# Fitting a minibinder to a B30.2/SPRY domain

A site made of an exposed strand edge and neighbouring nonpolar side chains poses two chemical problems at once: its backbone groups need hydrogen-bond partners, and its greasy surface needs a cover of matching shape. The site here belonged to a B30.2/SPRY domain-containing protein from Hyphomonas sp., and the binder was a 79-residue minibinder. Every structure and outcome below came from prediction, and none was measured at the bench.

Target sequence: MSNGNTVVTTTNADFYGAAGTIGASSGKYYWEVKLTTSTYSFVGVDYNPGESFRNNTSSNTAHTYLIYPGNGSIYHNSAITSYGSAYSQGDIVGIAMDLDNSKLYFRKNGDAWFNSGDPTSGSTGTGAFALTAGETYFPFVGDSTSGYGAVTSTNFGNGFFGTTAISSEGTNASNNGKFEYDVPTGYTALSTKGLNE

Starting binder: GKRIGISFPLDVDGKQFFIYAEVTFPDETLTLQQMERKALKFIKENINEIKRRILESGKKEGSFYMANEEFTMKFSFYQ

Co-folded model of the target and the binder:
């Protein structure tokens, strides 16, 4: 992990998520992950990062909820669920995590949320992937296969993907965080500023 | 109370550990950013004590608690 935990280079030796992050147990959070070098990195959330560290294996566990950008499927609990569509290199994974209602949403760039998702739909969870309630969730990036190096750059709200500034600024009613695309109403940045400041 | 988590690597006596800290704040009015700042400040200020407890345990993995008047923090460590 480099650049204050916003740039992750995965290796063929480790598949666990990035250390040096903040986890939350309530609230609604949005962040963006740029697929800098490839579509091989898993992207999503994890509620047991210690177990992920210990078992540096595939990211398809009961406590990880990860989109595979190569085809847009979600890997969770030994299942692969068709959910969205493929990303391309340089695309931005948008993540909306509603911990008040235990719902997770993904999109590609500024496009419509996958699976006809509506992050503002509250407990209805239109198009959401359901999260286990009552856990503390961390952002997670990992490697999809051995033998590949992959670089992702996460914008938690400082307005950068690594050292590269966002190219435009979306709307954000919370006034907390600067993102490439519009932040869903009711969502705010999942800040790691304390670790990097 | 509200909870946040903080994960970070830590070198203890030349060995690399992964640390997961779960922090519980009784004050439910705090924002995530306020909780983050308070927890990170505590970790920074107590990093040598955290290392000492891991080292004195002699274990490759385990857990322990630290606290102040504002929160309780459970550290889980893994080598």
């Amino acid at each position: 992990m480099s650049n204050g935990n916003t740039v992750v280079t995965t290796t063929n030796a480790d598949f666990y998520g990035a250390a040096g992050t903040i986890g939350a147990s309530s609230g609604k959070y949005y962040w963006e992950v740029k697929l800098t070098t490839s579509t091989y990195s898993f992207v999503g959330v994890d509620y047991n990062p210690g177990e992920s560290f210990r078992n540096n294996t595939s990211s398809n566990t009961a406590h990880t909820y990860l989109i595979y950008p190569g085809n847009g499927s979600i890997y969770h609990n030994s299942a692969i669920t068709s959910y969205g569509s493929a990303y391309s290199q340089g695309d931005i994974v948008g993540i909306a995590m509603d911990l008040d209602n235990s719902k997770l949403y993904f999109r590609k760039n500024g496009d419509a949320w996958f699976n006809s998702g509506d992050p503002t739909s509250g407990s209805t969870g239109t198009g959401a992937f359901a999260l286990t309630a009552g856990e503390t969730y961390f952002p997670f990036v990992g490697d999809s296969t051995s033998g590949y190096g992959a670089v992702t750059s996460t914008n938690f709200g400082n307005g950068f993907f690594g050292t590269t500034a966002i190219s435009s600024e979306g709307t954000n009613a919370s006034n907390n965080g600067k993102f490439e695309y519009d932040v869903p109403t009711g969502y705010t940045a999942l800040s790691t500023k304390g670790l990097n400041e | 109370g509200k909870r946040i988590g903080i994960s970070f690597p830590l070198d203890v006596d030349g060995k690399q550990f992964f640390i997961y800290a779960e922090v519980t704040f009784p004050d439910e009015t705090l924002t995530l950013q306020q909780m983050e700042r308070k927890a990170l400040k505590f970790i920074k200020e107590n990093i040598n004590e955290i290392k000492r407890r891991i080292l004195e345990s002699g274990k490759k993995e385990g857990s322990f608690y630290m606290a102040n008047e504002e929160f309780t923090m459970k550290f889980s460590f893994y080598q």

Initially, the binder's first strand paired with target Gly20, Thr21 and Gly23. Its second and fourth strands lay against target Pro49, Gly50 and Phe53, and its first helix rested near target Ile22 and Leu190. Each variant was built on and compared with the incumbent, the best design so far. Substitutions always refer to the binder.

## Gln33 to Tyr

Gln33 to Tyr scored level with the incumbent and was not kept. This helix position traded a hydrogen bond to the backbone of target Ala189 for packing against target Thr192, Leu195 and Glu197. Binder Ser7 and Glu36 each lost a hydrogen bond, which may have offset the new packing.

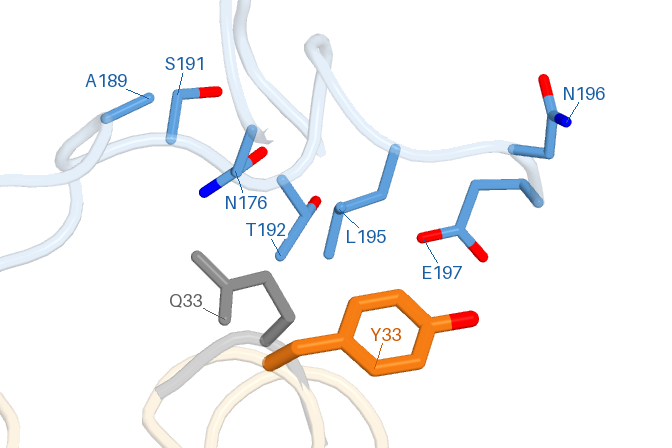
Gln33 to Tyr near target Ala189, Thr192, Leu195 and Glu197, with the old side chain gray, the new one orange and target residues blue. In every panel, a dashed line is a polar contact in that particular model; a bond that most other predictions lack is treated as absent in the text.

## Gly5 to Gln

Gly5 to Gln scored far below the incumbent. The glycine, in the first strand, had hydrogen-bonded backbone to backbone with target Gly23, whereas the variant could not be placed reliably. A side chain probably crowded this close approach.

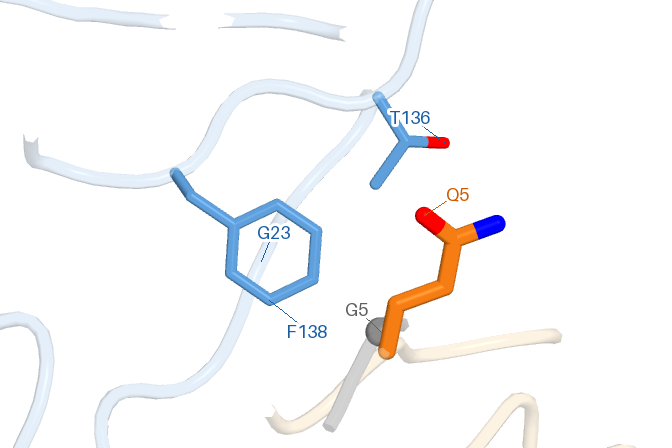
Gly5 to Gln beside target Gly23, Thr136 and Phe138.

## Gly5 to Met

With Gly5 to Met, the design scored far below the incumbent. The pairing with target Gly23 again gave way to an uncertain binding mode. Since polar and nonpolar replacements fared alike, size seemed the likelier obstacle.

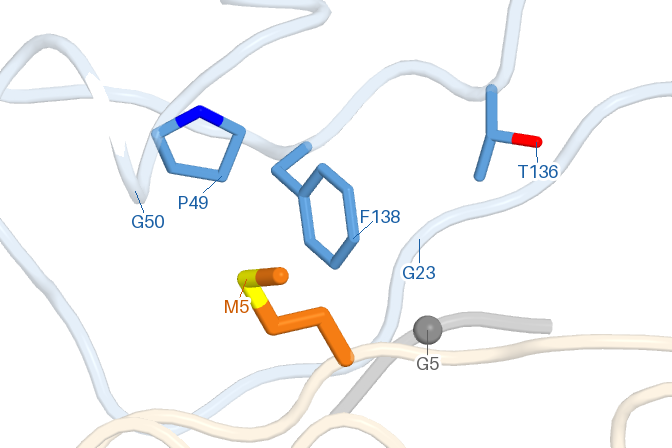
Gly5 to Met among target Gly23, Pro49, Thr136 and Phe138.

## Ile6 to Tyr

The Ile6 to Tyr variant scored far below the incumbent. Isoleucine had packed from the first strand against target Ile22, but tyrosine yielded no dependable arrangement. Its ring may have been too large to sit beside the paired strands.

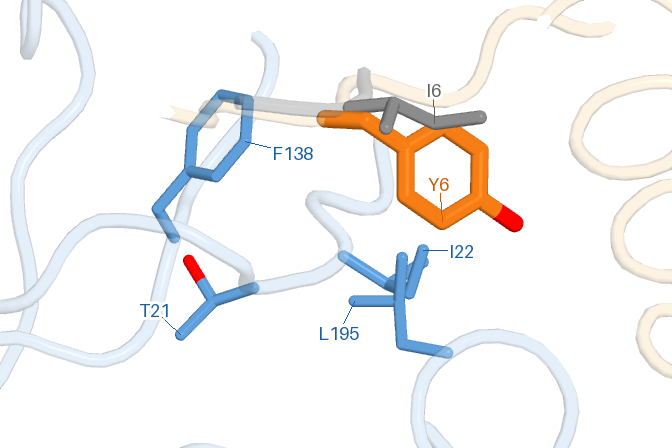
Ile6 to Tyr, laid onto the earlier design's pose, near target Thr21, Ile22 and Leu195.

## Gly5 to Glu, Ser7 to Asp and Glu36 to Asp

Together, Gly5 to Glu, Ser7 to Asp and Glu36 to Asp scored far below the incumbent. Binder Gly5 and Ser7 had supplied strand pairing, and Glu36 had hydrogen-bonded to target Ser191 and Lys193. The variant's placement was unresolved. Two carboxylates near target Phe138 would plausibly be costly to bury, though no substitution could be blamed individually.

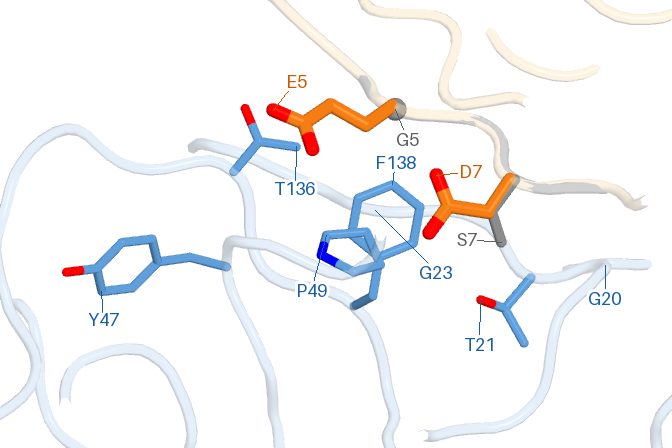
Ser7 to Asp and Gly5 to Glu, laid onto the earlier design's pose, near target Thr21, Gly23 and Phe138.

## Glu36 to Asn

Glu36 to Asn scored below the incumbent. The shorter helix residue still touched target Ile22, but a single bond to the Ser191 backbone replaced glutamate's contacts with target Ser191 and Lys193. Perhaps the amide paid the cost of burying a polar group with too little bonding in return.

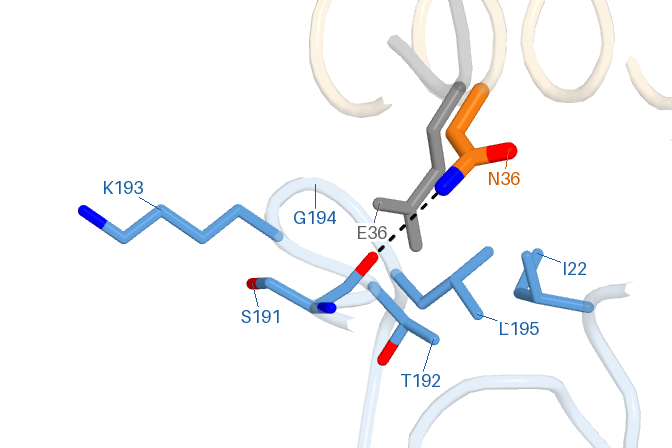
Glu36 to Asn beside target Ile22, Ser191 and Lys193.

## Glu22 to Thr

Glu22 to Thr scored on a par with the incumbent, which stayed. From the second strand, glutamate had only grazed target Thr136, and threonine made no persistent contact. Binder Arg3 also stopped packing against target Ser25, at no evident cost.

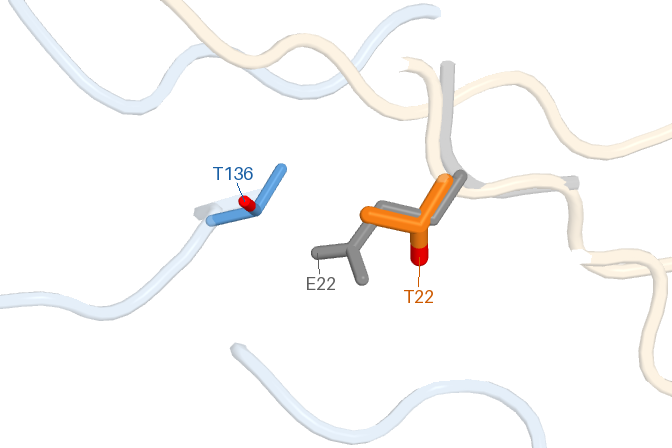
Glu22 to Thr near target Thr136.

## Gln79 to Tyr

After Gln79 to Tyr, the design scored about even with the incumbent and was set aside. Both terminal residues merely brushed target Phe53. Elsewhere, binder Phe8 reached target Met1, while binder Glu36 lost its bond to target Lys193.

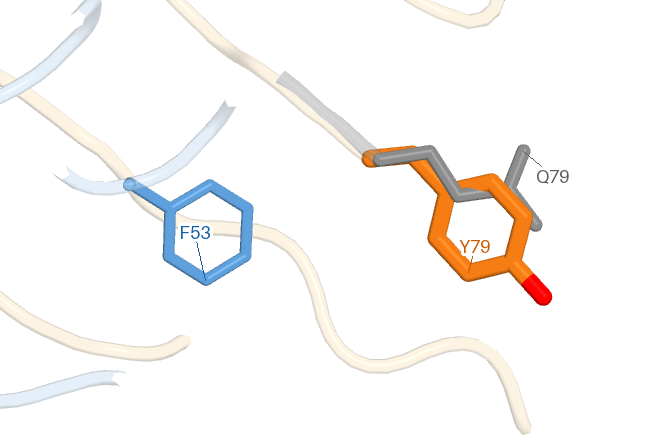
Gln79 to Tyr near target Phe53.

## Leu32 to Pro

Leu32 to Pro scored below the incumbent. Leucine had packed against target Tyr29 and Leu190, whereas proline scarcely reached Tyr29. Binder Glu36 also lost its bond to target Lys193. Reduced nonpolar cover was a likely cause, and proline may have disturbed the helix too.

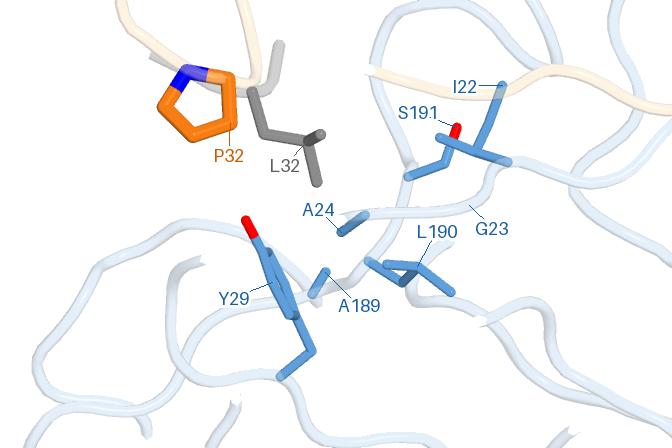
Leu32 to Pro facing target Tyr29 and Leu190.

## Pro9 to Phe

Pro9 to Phe scored above the incumbent and replaced it. This first-strand position kept its contact with target Ala19 and now reached target Phe53. The added aromatic packing probably explained the gain, which came even though binder Glu36 lost its bond to target Lys193.

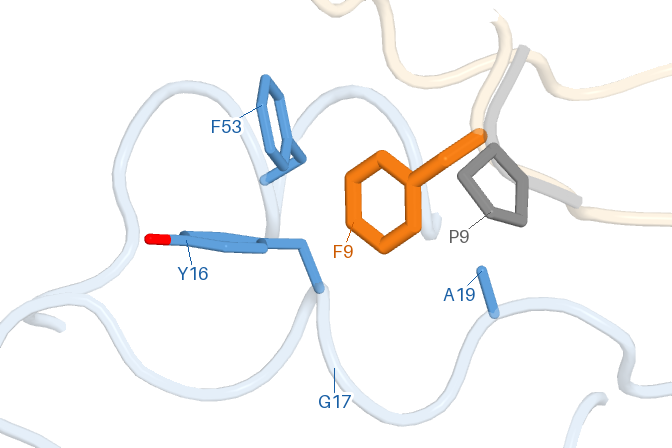
Pro9 to Phe beside target Ala19 and Phe53.

## Ser7 to Val

Ser7 to Val scored above the incumbent and was carried forward alongside Phe9. Serine had packed only against target Phe138, while valine also met target Thr21 and Pro49. Backbone bonding to target Thr21 persisted, though that to Gly20 lapsed, and binder Leu40 gained contact with target Leu195. Small, nonpolar and comfortable in strands, valine appeared to fill this space better.

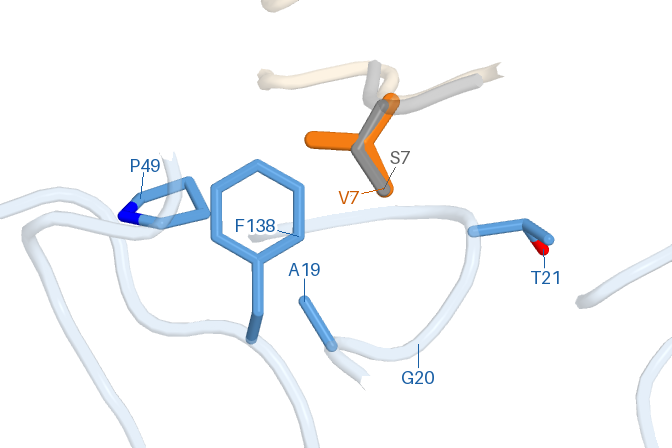
Ser7 to Val among target Thr21, Pro49 and Phe138.

## Tyr78 to Asp

The variant with Tyr78 to Asp scored below the incumbent. Tyrosine, in the fourth strand, had covered target Gly50, Phe53 and Arg54. Aspartate lost Gly50 and formed a salt bridge with Arg54, but binder Glu61 lost its own bridge to that arginine. The design apparently gave up ring packing just to exchange one ion pair for another.

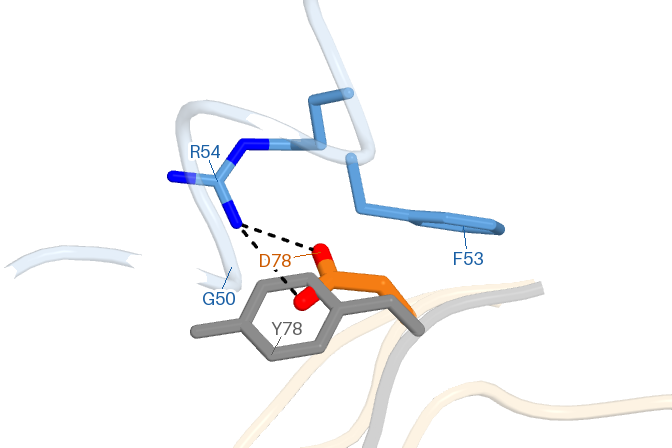
Tyr78 to Asp beside target Gly50, Phe53 and Arg54.

## Phe18 to Thr

Phe18 to Thr scored far below the incumbent. The second-strand ring had spanned target Pro49, Gly50 and Phe53, and without it the prediction settled on no trustworthy complex. Threonine was probably too small and polar to cover that patch.

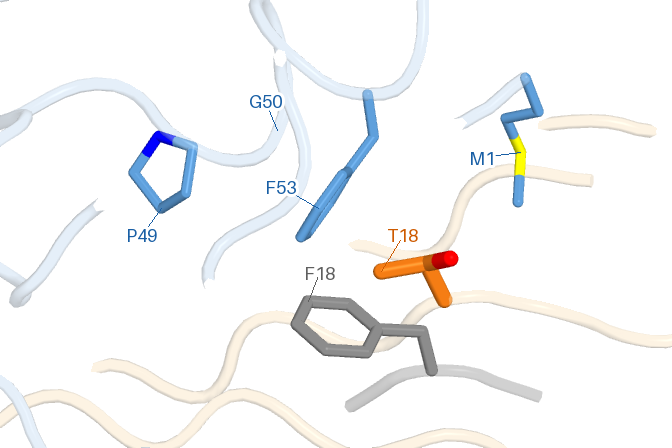
Phe18 to Thr facing target Pro49, Gly50 and Phe53.

## Gly5 to Met, Val7 to Thr and Phe8 to Tyr

Combining Gly5 to Met, Val7 to Thr and Phe8 to Tyr gave a variant that scored far below the incumbent. Binder Met5 kept the backbone pairing and touched target Phe138, but the binder shifted position. Binder Thr7 lost valine's packing on target Thr21 and Pro49, while Tyr8 retained contact with target Leu195. Methionine was a suspect, given its earlier result alone, but the effects could not be separated.

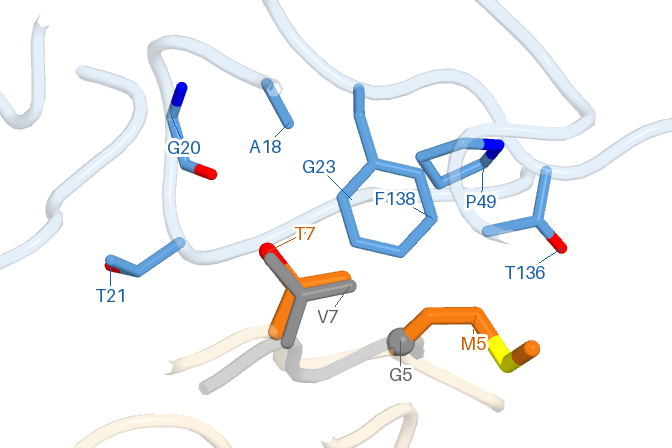
Val7 to Thr and Gly5 to Met near target Thr21, Gly23, Pro49 and Phe138.

## Gln79 to Leu

Gln79 to Leu scored no differently from the incumbent and was dropped. Like glutamine and tyrosine, leucine hardly met target Phe53, suggesting that the terminus lay too far out to matter.

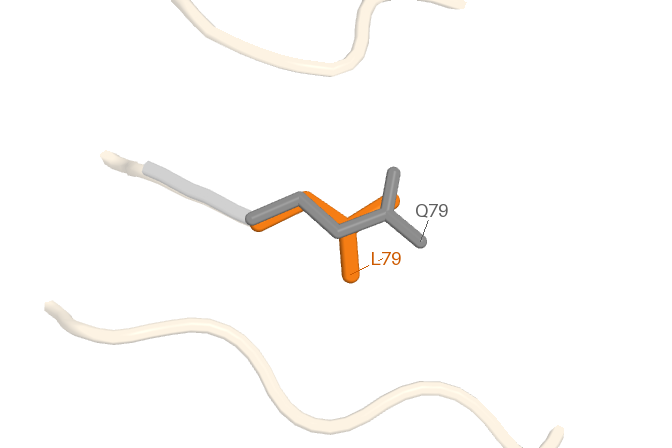
Gln79 to Leu, with no target residue close enough to be drawn.

## Tyr78 to Arg

With Tyr78 to Arg, the design scored below the incumbent. Arginine hydrogen-bonded to the backbone of target Gly50 and formed a salt bridge with target Glu51. However, it lost tyrosine's contact with target Phe53 and brought positive charge close to target Arg54. With both charges tried, the neutral ring seemed the better fit.

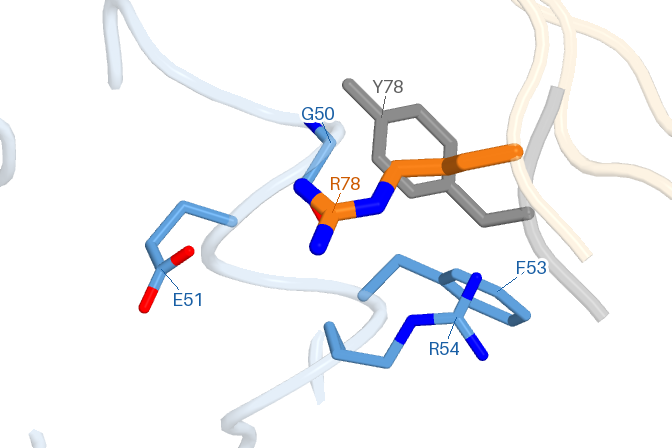
Tyr78 to Arg among target Gly50, Glu51, Phe53 and Arg54.

## Phe18 to Ile

Phe18 to Ile scored far below the incumbent. Isoleucine kept target Phe53 but lost Pro49 and Gly50, and binder Tyr78 also came away from Phe53. New contacts from binder Glu22 and Gln33 did not compensate. Hydrophobicity alone seemed insufficient without the breadth of a ring.

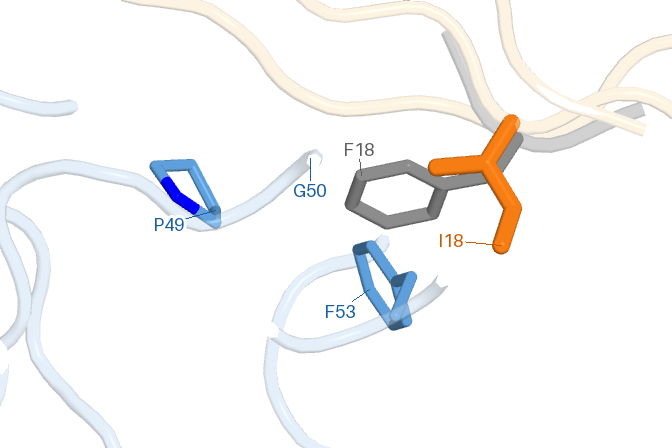
Phe18 to Ile facing target Pro49, Gly50 and Phe53.

## Tyr20 to Leu, Glu28 to Asp and Glu36 to Ala

Made together, Tyr20 to Leu, Glu28 to Asp and Glu36 to Ala scored above the incumbent, and all were kept. In the second strand, leucine preserved tyrosine's packing on target Pro49 and Phe138. Loop position 28 had no lasting target contact before or after. Alanine still touched target Ile22 but gave up the hydrogen bond to target Ser191.

Elsewhere, binder Phe18 reached target Phe15, binder Gln33 bonded to target Ala189, and binder Leu40 left target Leu195. Burying fewer polar groups may have helped, but no single substitution could be credited.

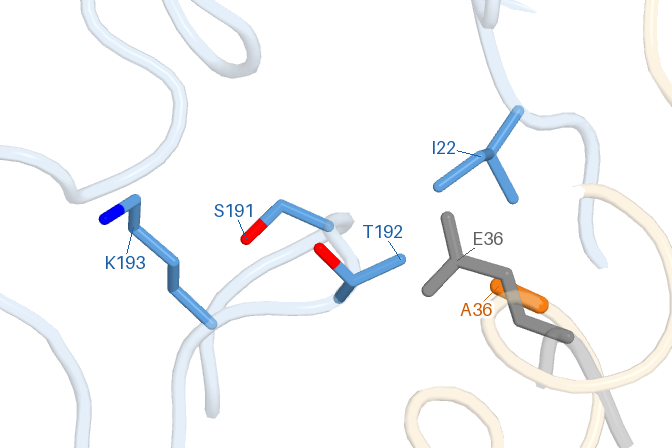
Glu36 to Ala beside target Ile22, Ser191 and Lys193.

## The resulting design

That variant was the overall best, carrying Ser7 to Val, Pro9 to Phe, Tyr20 to Leu, Glu28 to Asp and Glu36 to Ala. It scored far above the starting design, and its interface was predicted with confidence.

Final binder: GKRIGIVFFLDVDGKQFFILAEVTFPDDTLTLQQMARKALKFIKENINEIKRRILESGKKEGSFYMANEEFTMKFSFYQ

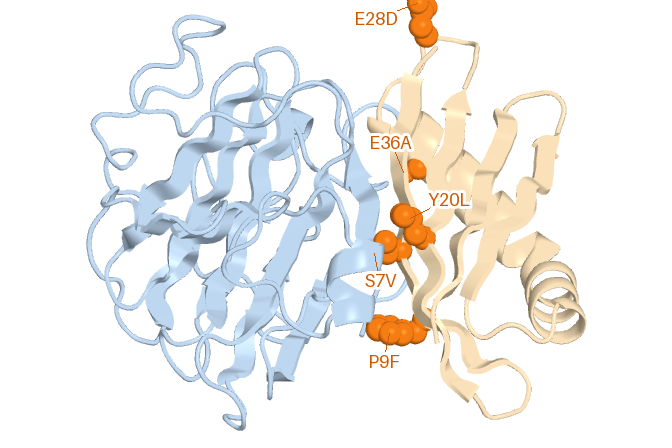
The final complex, with the target pale blue, the binder pale orange and side chains that differ from the start as orange spheres.

## What this target wants from a binder

The predictions favored a strand paired closely with target Gly20, Thr21 and Gly23, with glycine at binder position 5, isoleucine over tyrosine at 6 and a small nonpolar valine at 7. Around target Pro49, Gly50 and Phe53, they favored aromatic rings at binder positions 9, 18 and 78. Leucine sufficed at position 20, against target Pro49 and Phe138.

On the helix, the favored design placed Leu32 against target Tyr29 and Leu190. It had alanine at position 36, so a hydrogen-bonding side chain appeared dispensable there, at least with the accompanying substitutions. Binder Arg3, Gln33 and Glu61 supplied polar contacts, including the Glu61 salt bridge to target Arg54, while changes at 22, 33 and 79 made little difference.

The predictions disfavored bulk at positions 5 and 6, loss of the ring at 18, proline at 32, asparagine at 36 and either charge at 78.